Side-chain swaps in a minibinder against a SnoaL-like protein

The starting design was a 63-residue minibinder with three strands and two helices, modelled against a SnoaL-like domain-containing protein from Actinomycetes.

Target: MTATHEVSTRELAELVETGKIERVLFDYAYNLDMNRPDDLVALFTEDCYVAYGPDFGADGRAAYRETLDGIGTFFTATSHHVSNIVVDFSDDLTSAKVRSVLYAWHRYTKEGKADGYFFGQYHDDFVRDDEHGWRFSRRELRASGVVDFHVKKQIPIGRS

Starting design: NKVDREKYHIIQAYYVDADEYNERVKQDLADLVRDNPDVAVEVEPAIYDGVPSYFITIFKRRQ

Structure prediction before any mutation:
Amino acid sequence: MTATHEVSTRELAELVETGKIERVLFDYAYNLDMNRPDDLVALFTEDCYVAYGPDFGADGRAAYRETLDGIGTFFTATSHHVSNIVVDFSDDLTSAKVRSVLYAWHRYTKEGKADGYFFGQYHDDFVRDDEHGWRFSRRELRASGVVDFHVKKQIPIGRS
Amino acid sequence: NKVDREKYHIIQAYYVDADEYNERVKQDLADLVRDNPDVAVEVEPAIYDGVPSYFITIFKRRQ
Repeated sequence: MTATHEVSTRELAELVETGKIERVLFDYAYNLDMNRPDDLVALFTEDCYVAYGPDFGADGRAAYRETLDGIGTFFTATSHHVSNIVVDFSDDLTSAKVRSVLYAWHRYTKEGKADGYFFGQYHDDFVRDDEHGWRFSRRELRASGVVDFHVKKQIPIGRS
Repeated sequence: NKVDREKYHIIQAYYVDADEYNERVKQDLADLVRDNPDVAVEVEPAIYDGVPSYFITIFKRRQ
């Protein structure tokens, strides 16, 4: 007697849509490290919000695009590594909450400054439409800790 | 002195606790401006979540 195991339509859809979201996460990291800000912000909705500090962030894709000029100003090289991705879909598969782990190495433009390391999490909201697929509507960076990273107030991951 | 937002756009903005706004941080900001003629900085005293702080905004000249 052979038992069969069936995958529901919902389970298959979540598997496929997770793969698409993961591609967007990886494209973000690649475009950031390649200093390709136009390709990077194309992954975001026009009215997105990017939180890069407590109660502060870029409101909208145009404002976020402008802040990305900082990457080439502050750093000569970066390497962003995203993993441990978990996706929680809405009932109709048109939005999702996504969390992932990040660590990132940075080499500063300032000569003699030690390389900087950031360890934390992304907490993201995604939306999907037929024309653009999955895009960030919100991205929030939370810090576990840093080594030789520039001094600034961070949103903590909330470990108790 | 306030930066002319018609000529400059924000590339970074953040809070730092006042006790962490030390001579090394001040020197790093001075070096940034010295080494990058198209970069400007504003530093404003602030209170964030009850903690004396500074709000730092870094700008780059529009192309």

The binder's first strand ran from a helical patch of the target, Glu66 to Phe74, past target Phe56 to the target loop at His150 to Lys153. The binder's second helix lay against target Phe74 and Lys110, and its other strands reached target Pro54, Phe56, Thr73, Phe74 and Lys153. All structures and outcomes here reflect how a prediction model saw the interface, and none came from an experiment. Each candidate carried one or two binder swaps made on the running best and was compared with it.

The first candidate combined Asn1Gly and Ala13Gly, and predicted binding was improved. Position 1, at the loose start of the chain, had no lasting contact with the target in either form. Ala13, in the first strand, had rested on target Phe56, which glycine only grazed, while nearby binder Tyr15 gained packing and a hydrogen bond with target Asp55. Removing the methyl group may have let the strand settle closer, though this pair could not separate the two swaps. Both were carried forward.

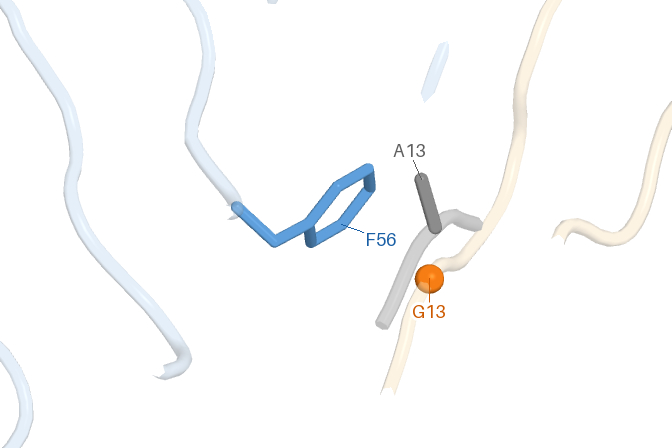
Ala13Gly beside target Phe56, with the old side chain in gray, the new one in orange and target residues in blue. The close-ups each come from a single predicted structure, whose polar contacts are dashed; a bond that most other predictions lack is treated as absent in the text.

With Tyr14Asn and Asp17Leu, both in the first strand, the next candidate was far less likely to bind, by the model, which could not place it reliably. Tyr14 had leaned on target Val151, and Asp17 had formed a salt bridge with target Lys153. Asparagine offers little greasy surface and leucine has no charge, so either swap could have loosened the hold on this loop.

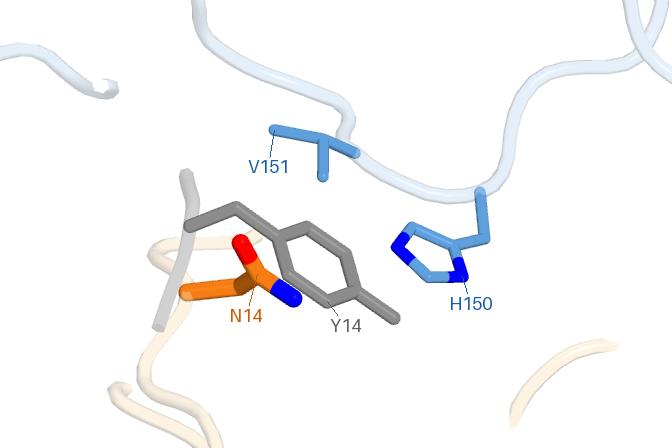
Tyr14Asn with target His150 and Val151.

Asp31Gln and Phe55Met together were predicted to bind much worse, and no trustworthy complex emerged. Asp31, on the second helix, had paired with target Lys110, an ionic interaction that neutral glutamine cannot supply. Binder Phe55, in the third strand, had lain against target Phe56, and a flexible methionine may be a poor substitute for that ring.

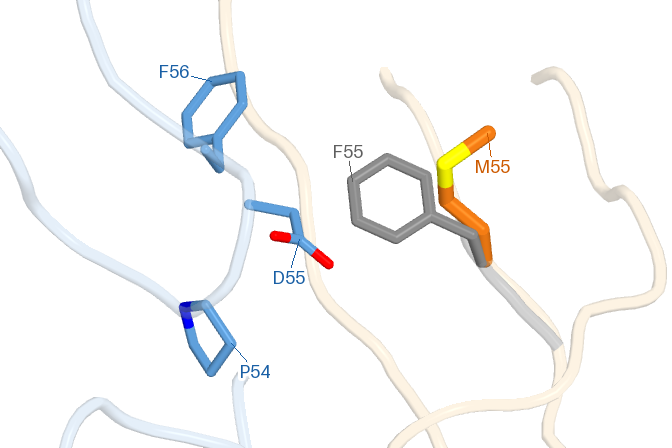
Phe55Met, overlaid on the earlier design's pose, with target Pro54, Asp55 and Phe56.

Leu32Phe with Arg62Ser was far inferior by the score and left the binder's position uncertain. Leu32, on the second helix, had packed against target Phe74, where a larger ring might crowd the fit. Arg62, in the binder's tail, had formed a salt bridge with target Glu66, which serine cannot reproduce. The blame could not be divided.

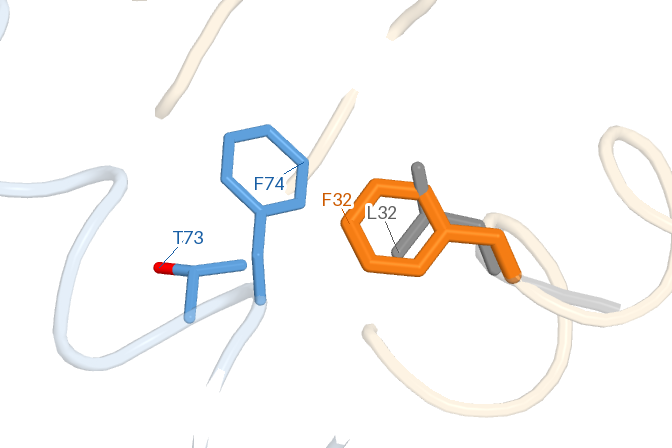
Leu32Phe, overlaid on the earlier design's pose, with target Thr73 and Phe74.

Leu32Met was tried alone, and predicted binding was reduced. Methionine still met target Phe74, so no lost contact accounted for the drop. The compact, branched leucine probably fitted against the ring better than a longer, more mobile chain did.

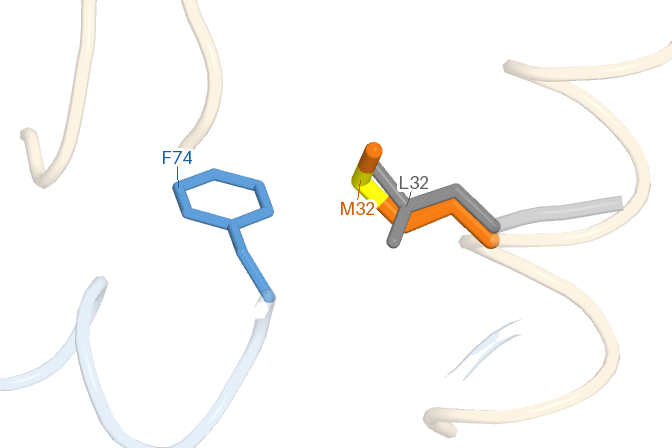
Leu32Met beside target Phe74.

After Arg34Lys, on the second helix, predicted binding was essentially unchanged. Neither side chain engaged the target consistently, and the positive charge was preserved. Elsewhere, binder Tyr48 slipped off target Lys153 at no evident cost. The running best kept its arginine.

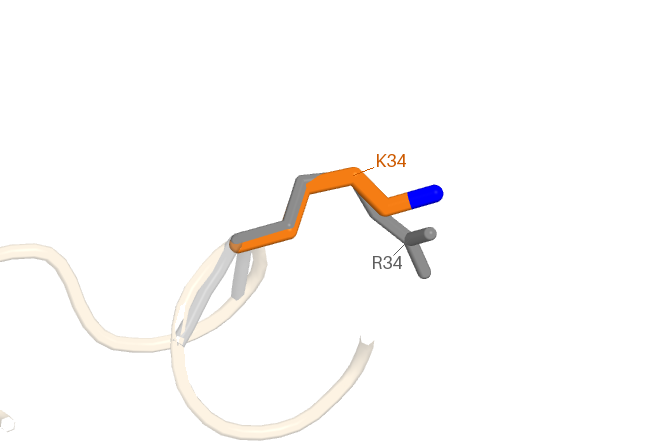
Arg34Lys, with no target residue near enough to draw.

The candidate with Asn22Asp in the first helix and Pro52Asp in the third strand was predicted to bind better. Neither position had a steady contact before or after. Binder Tyr14 gained packing against target Lys152, while binder Gln12 let go of target His150 and binder Tyr48 left target Lys153. Extra negative charge may suit a lysine-rich site, but the contacts gave no clear explanation. Both swaps joined the running best.

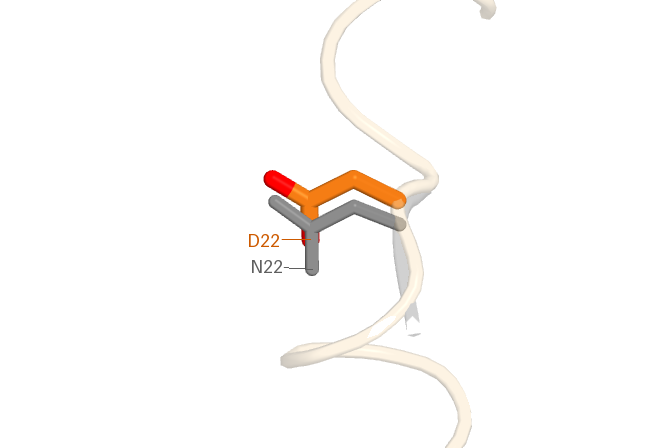
Asn22Asp, with no target residue within drawing range.

Predicted binding was sharply reduced by Ile11Val with Tyr14Trp, both in the first strand. Ile11 had nestled among target Thr67, Asp69, Gly70, Thr73 and Phe74, and the shorter valine no longer reached Thr73. Tryptophan lay on target His150 and Val151, whereas tyrosine had covered Val151 and Lys152. Binder Val16 also left Lys152, and binder Tyr15 lost its backbone hydrogen bond with target Lys153. The bulky ring may have pushed the strand off the loop, though valine could have contributed.

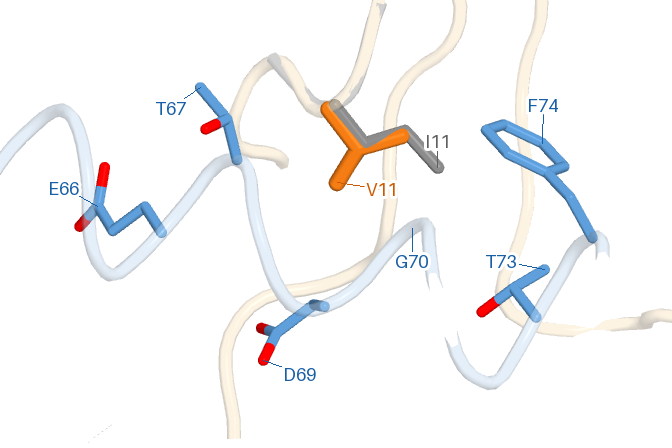
Ile11Val with target Glu66, Thr67, Asp69, Gly70, Thr73 and Phe74.

Asp31Leu plus Tyr48Phe gave a candidate that was inferior by the score. On the second helix, leucine only brushed target Lys110, which aspartate had held through packing and a salt bridge. In the second strand, phenylalanine kept tyrosine's contact with target Pro54 and added Lys153. The missing charge seemed the likelier cause, but the missing hydroxyl was not ruled out.

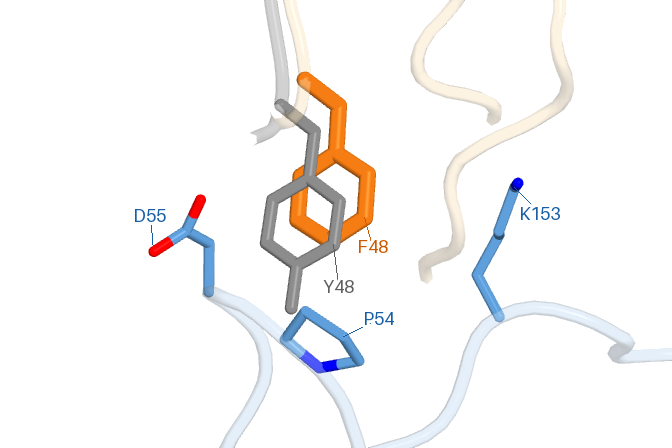
Tyr48Phe with target Pro54, Asp55 and Lys153.

Gly13Arg and Tyr15Phe, in the first strand, made the binder much less likely to bind, by the model, and no convincing arrangement was found. Arginine put a long, charged chain where glycine had sat close to target Phe56. Tyr15 had packed on target Pro54, Asp55 and Lys153, and phenylalanine lacks the hydroxyl suited to hydrogen bonding with Asp55. Crowding, the loss of that bond, or both may have been responsible.

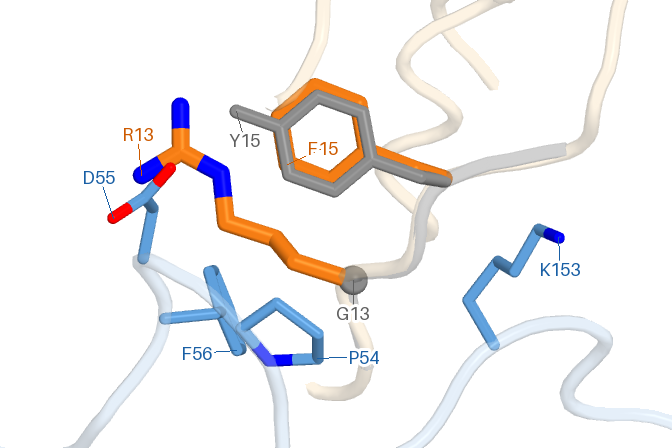
Tyr15Phe and Gly13Arg, overlaid on the earlier design's pose, with target Pro54, Asp55, Phe56 and Lys153.

Gly13Ala restored the starting residue and was predicted to bind worse. Alanine again pressed on target Phe56, and binder Gln12 regained target His150. Along the same strand, however, Ile10 lost target Phe56, Ile11 lost target Thr67 and Tyr14 lost target Lys152. This single swap supported crediting glycine for the earlier gain, and suggested that even a methyl group here kept the strand from seating fully.

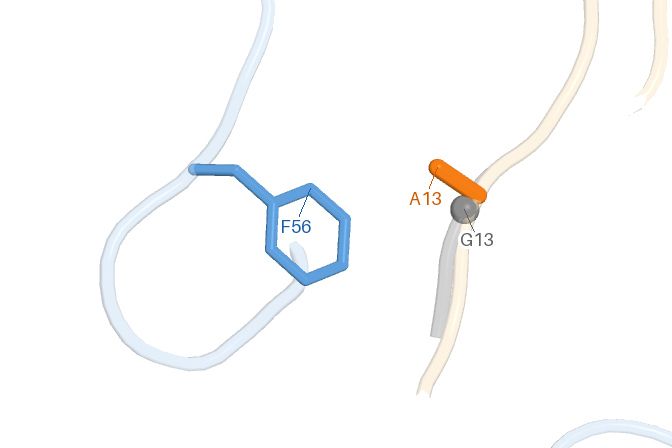
Gly13Ala beside target Phe56.

For Ile10Tyr with Tyr15Leu, again in the first strand, predicted binding was greatly reduced, and the model settled on no dependable pose. Ile10 had lain on target Phe56, where tyrosine might be too large. Leucine at position 15 offered neither a flat ring for target Pro54 and Lys153 nor a hydroxyl for target Asp55. Either change could have unseated the strand.

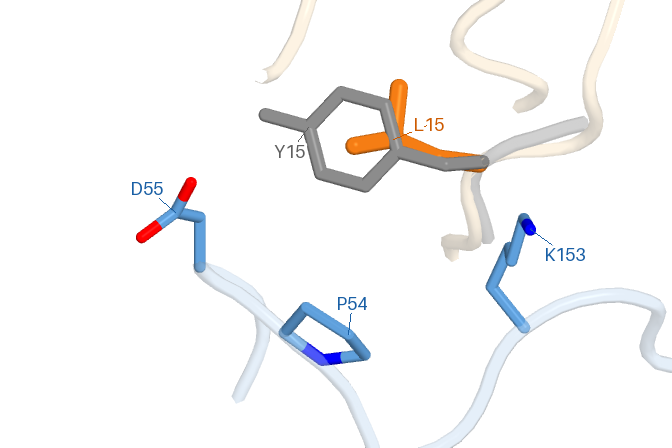
Tyr15Leu, overlaid on the earlier design's pose, with target Pro54, Asp55 and Lys153.

Tyr15Asn paired with Tyr48Trp was predicted to bind far worse. Asparagine kept only the packing against target Lys153, giving up Pro54, Asp55 and both the side-chain and backbone hydrogen bonds. Tryptophan spread from target Pro54 onto Asp55 and Lys153, while binder Phe55 came away from target Phe56. A large ring reaching over from the second strand apparently could not replace the tyrosine, and may itself have disturbed the fit.

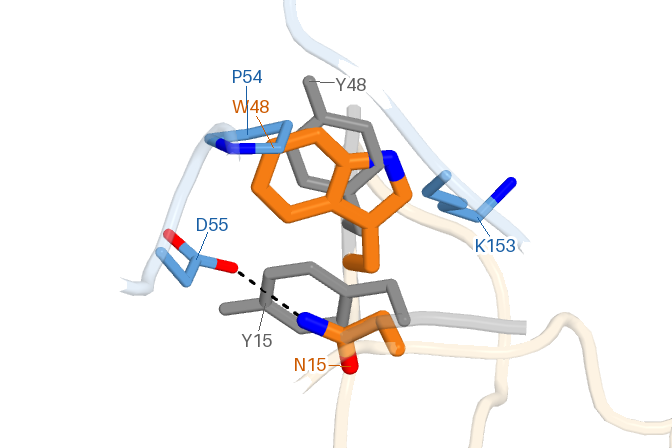
Tyr15Asn and Tyr48Trp with target Pro54, Asp55 and Lys153.

Ile56Val, in the binder's third strand, was superior by the score. Neither residue made steady contact with the target, so the effect was presumably indirect, perhaps through repacking within the binder. Binder Glu20 gained a salt bridge with target Lys152, and binder Val25 packed on the same lysine. Meanwhile binder Asp28 lost its bridges to target Lys110 and Lys113, and Lys110 lost its packing with binder Asp31 and came near the like charge of binder Arg34. The valine was carried forward.

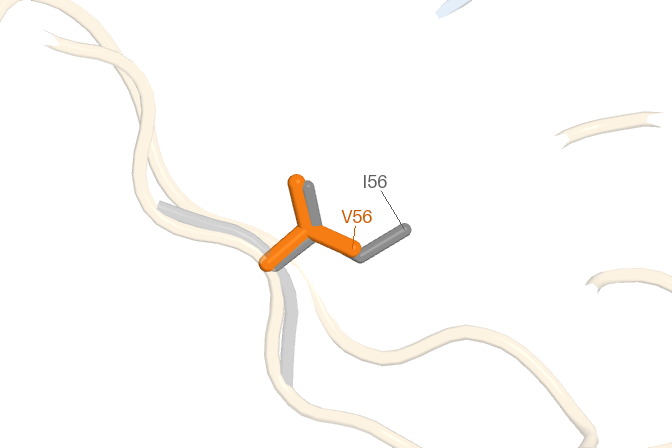
Binder Ile56Val, with no target residue close enough to show.

A candidate carrying Val39Glu and Arg62Gly was much inferior by the score and could not be positioned with confidence. Val39, in the second strand, had only skimmed target Thr73, and glutamate there added a charge near the target's acidic helix. Glycine removed the tail's salt bridge with target Glu66. Both candidates lacking Arg62 had fared badly, although each carried another swap.

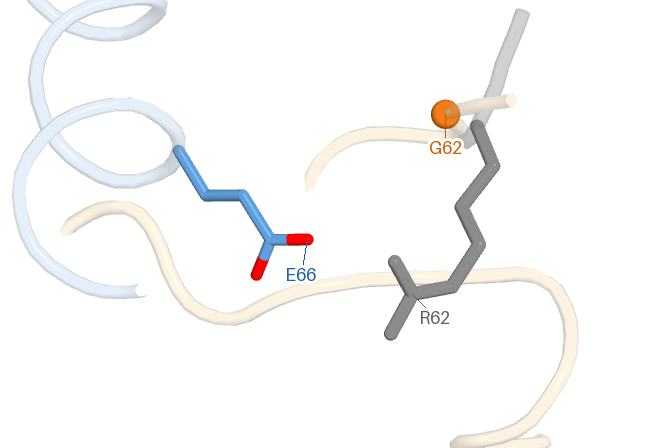
Arg62Gly, overlaid on the earlier design's pose, with target Glu66.

With Phe55Gln alone, the binder was less likely to bind, by the model. Glutamine still touched target Phe56 from the third strand, but binder Ile10 lost that ring as binder Tyr15 moved onto it. A polar amide probably made a poorer partner for Phe56 than an aromatic side chain, in keeping with the earlier methionine pair.

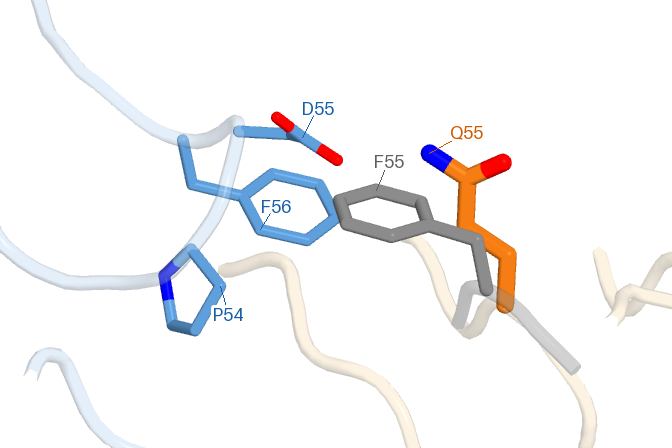
Binder Phe55Gln with target Pro54, Asp55 and Phe56.

Ile11Met and Gln12His, neighbours in the first strand, were predicted to bind worse. Methionine lost isoleucine's contact with target Thr67. Histidine kept glutamine's packing on target Phe74 and Val151 and added a hydrogen bond to the backbone of target His150. Although the second helix regained contacts with target Lys110, binder His9 lost its bond to the backbone of target Glu66, and binder Glu20 and Val25 released target Lys152. Those losses seemed to outweigh the gains, but neither swap was isolated.

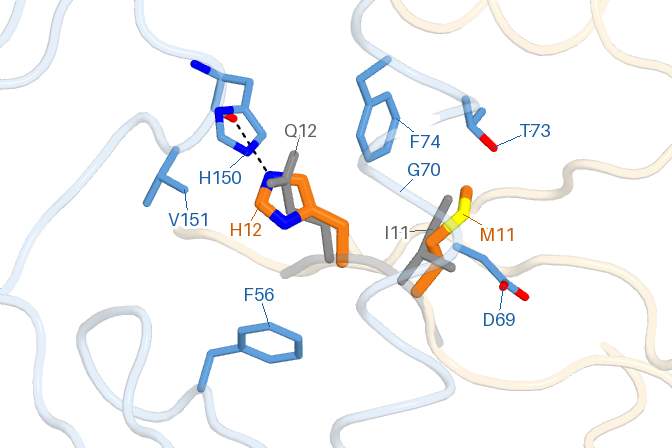
Ile11Met and Gln12His with target Phe56, Asp69, Gly70, Thr73, Phe74, His150 and Val151.

The best design overall carried Asn1Gly, Ala13Gly, Asn22Asp, Pro52Asp and Ile56Val. It was predicted to bind far better than the start, with a confidently modelled interface.

Final design: GKVDREKYHIIQGYYVDADEYDERVKQDLADLVRDNPDVAVEVEPAIYDGVDSYFVTIFKRRQ

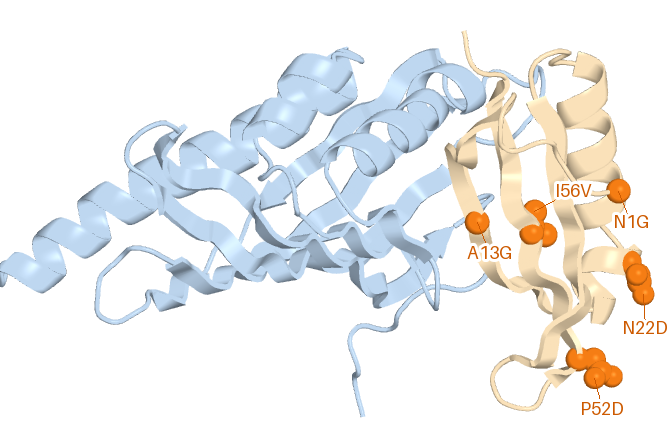
The final complex, with the target in pale blue, the binder in pale orange and side chains that differ from the start as orange spheres.

Against this target, the predictions favored a closely seated first strand, with isoleucine at binder position 11 on the target helix, glycine at 13 beside target Phe56, and tyrosines at 14 and 15 along the Val151 to Lys153 loop, the latter also reaching target Asp55. The target's aromatic rings were best met by well-fitted hydrophobic residues: binder Phe55 and Ile10 on Phe56, and binder Leu32 on Phe74. Complementary charges lined the edges, with binder Asp17, Glu20 and Asp31 facing target Lys153, Lys152 and Lys110, and binder Arg62 facing target Glu66.

Single swaps argued against a side chain at binder position 13, methionine at 32 and glutamine at 55. Paired swaps argued, less decisively, against replacing Ile11 or either first-strand tyrosine, or removing the edge charges. A new hydrogen bond to target His150 was no sign of progress. The predicted gains came from making room and from changes outside the contact surface, with the main anchoring side chains left in place.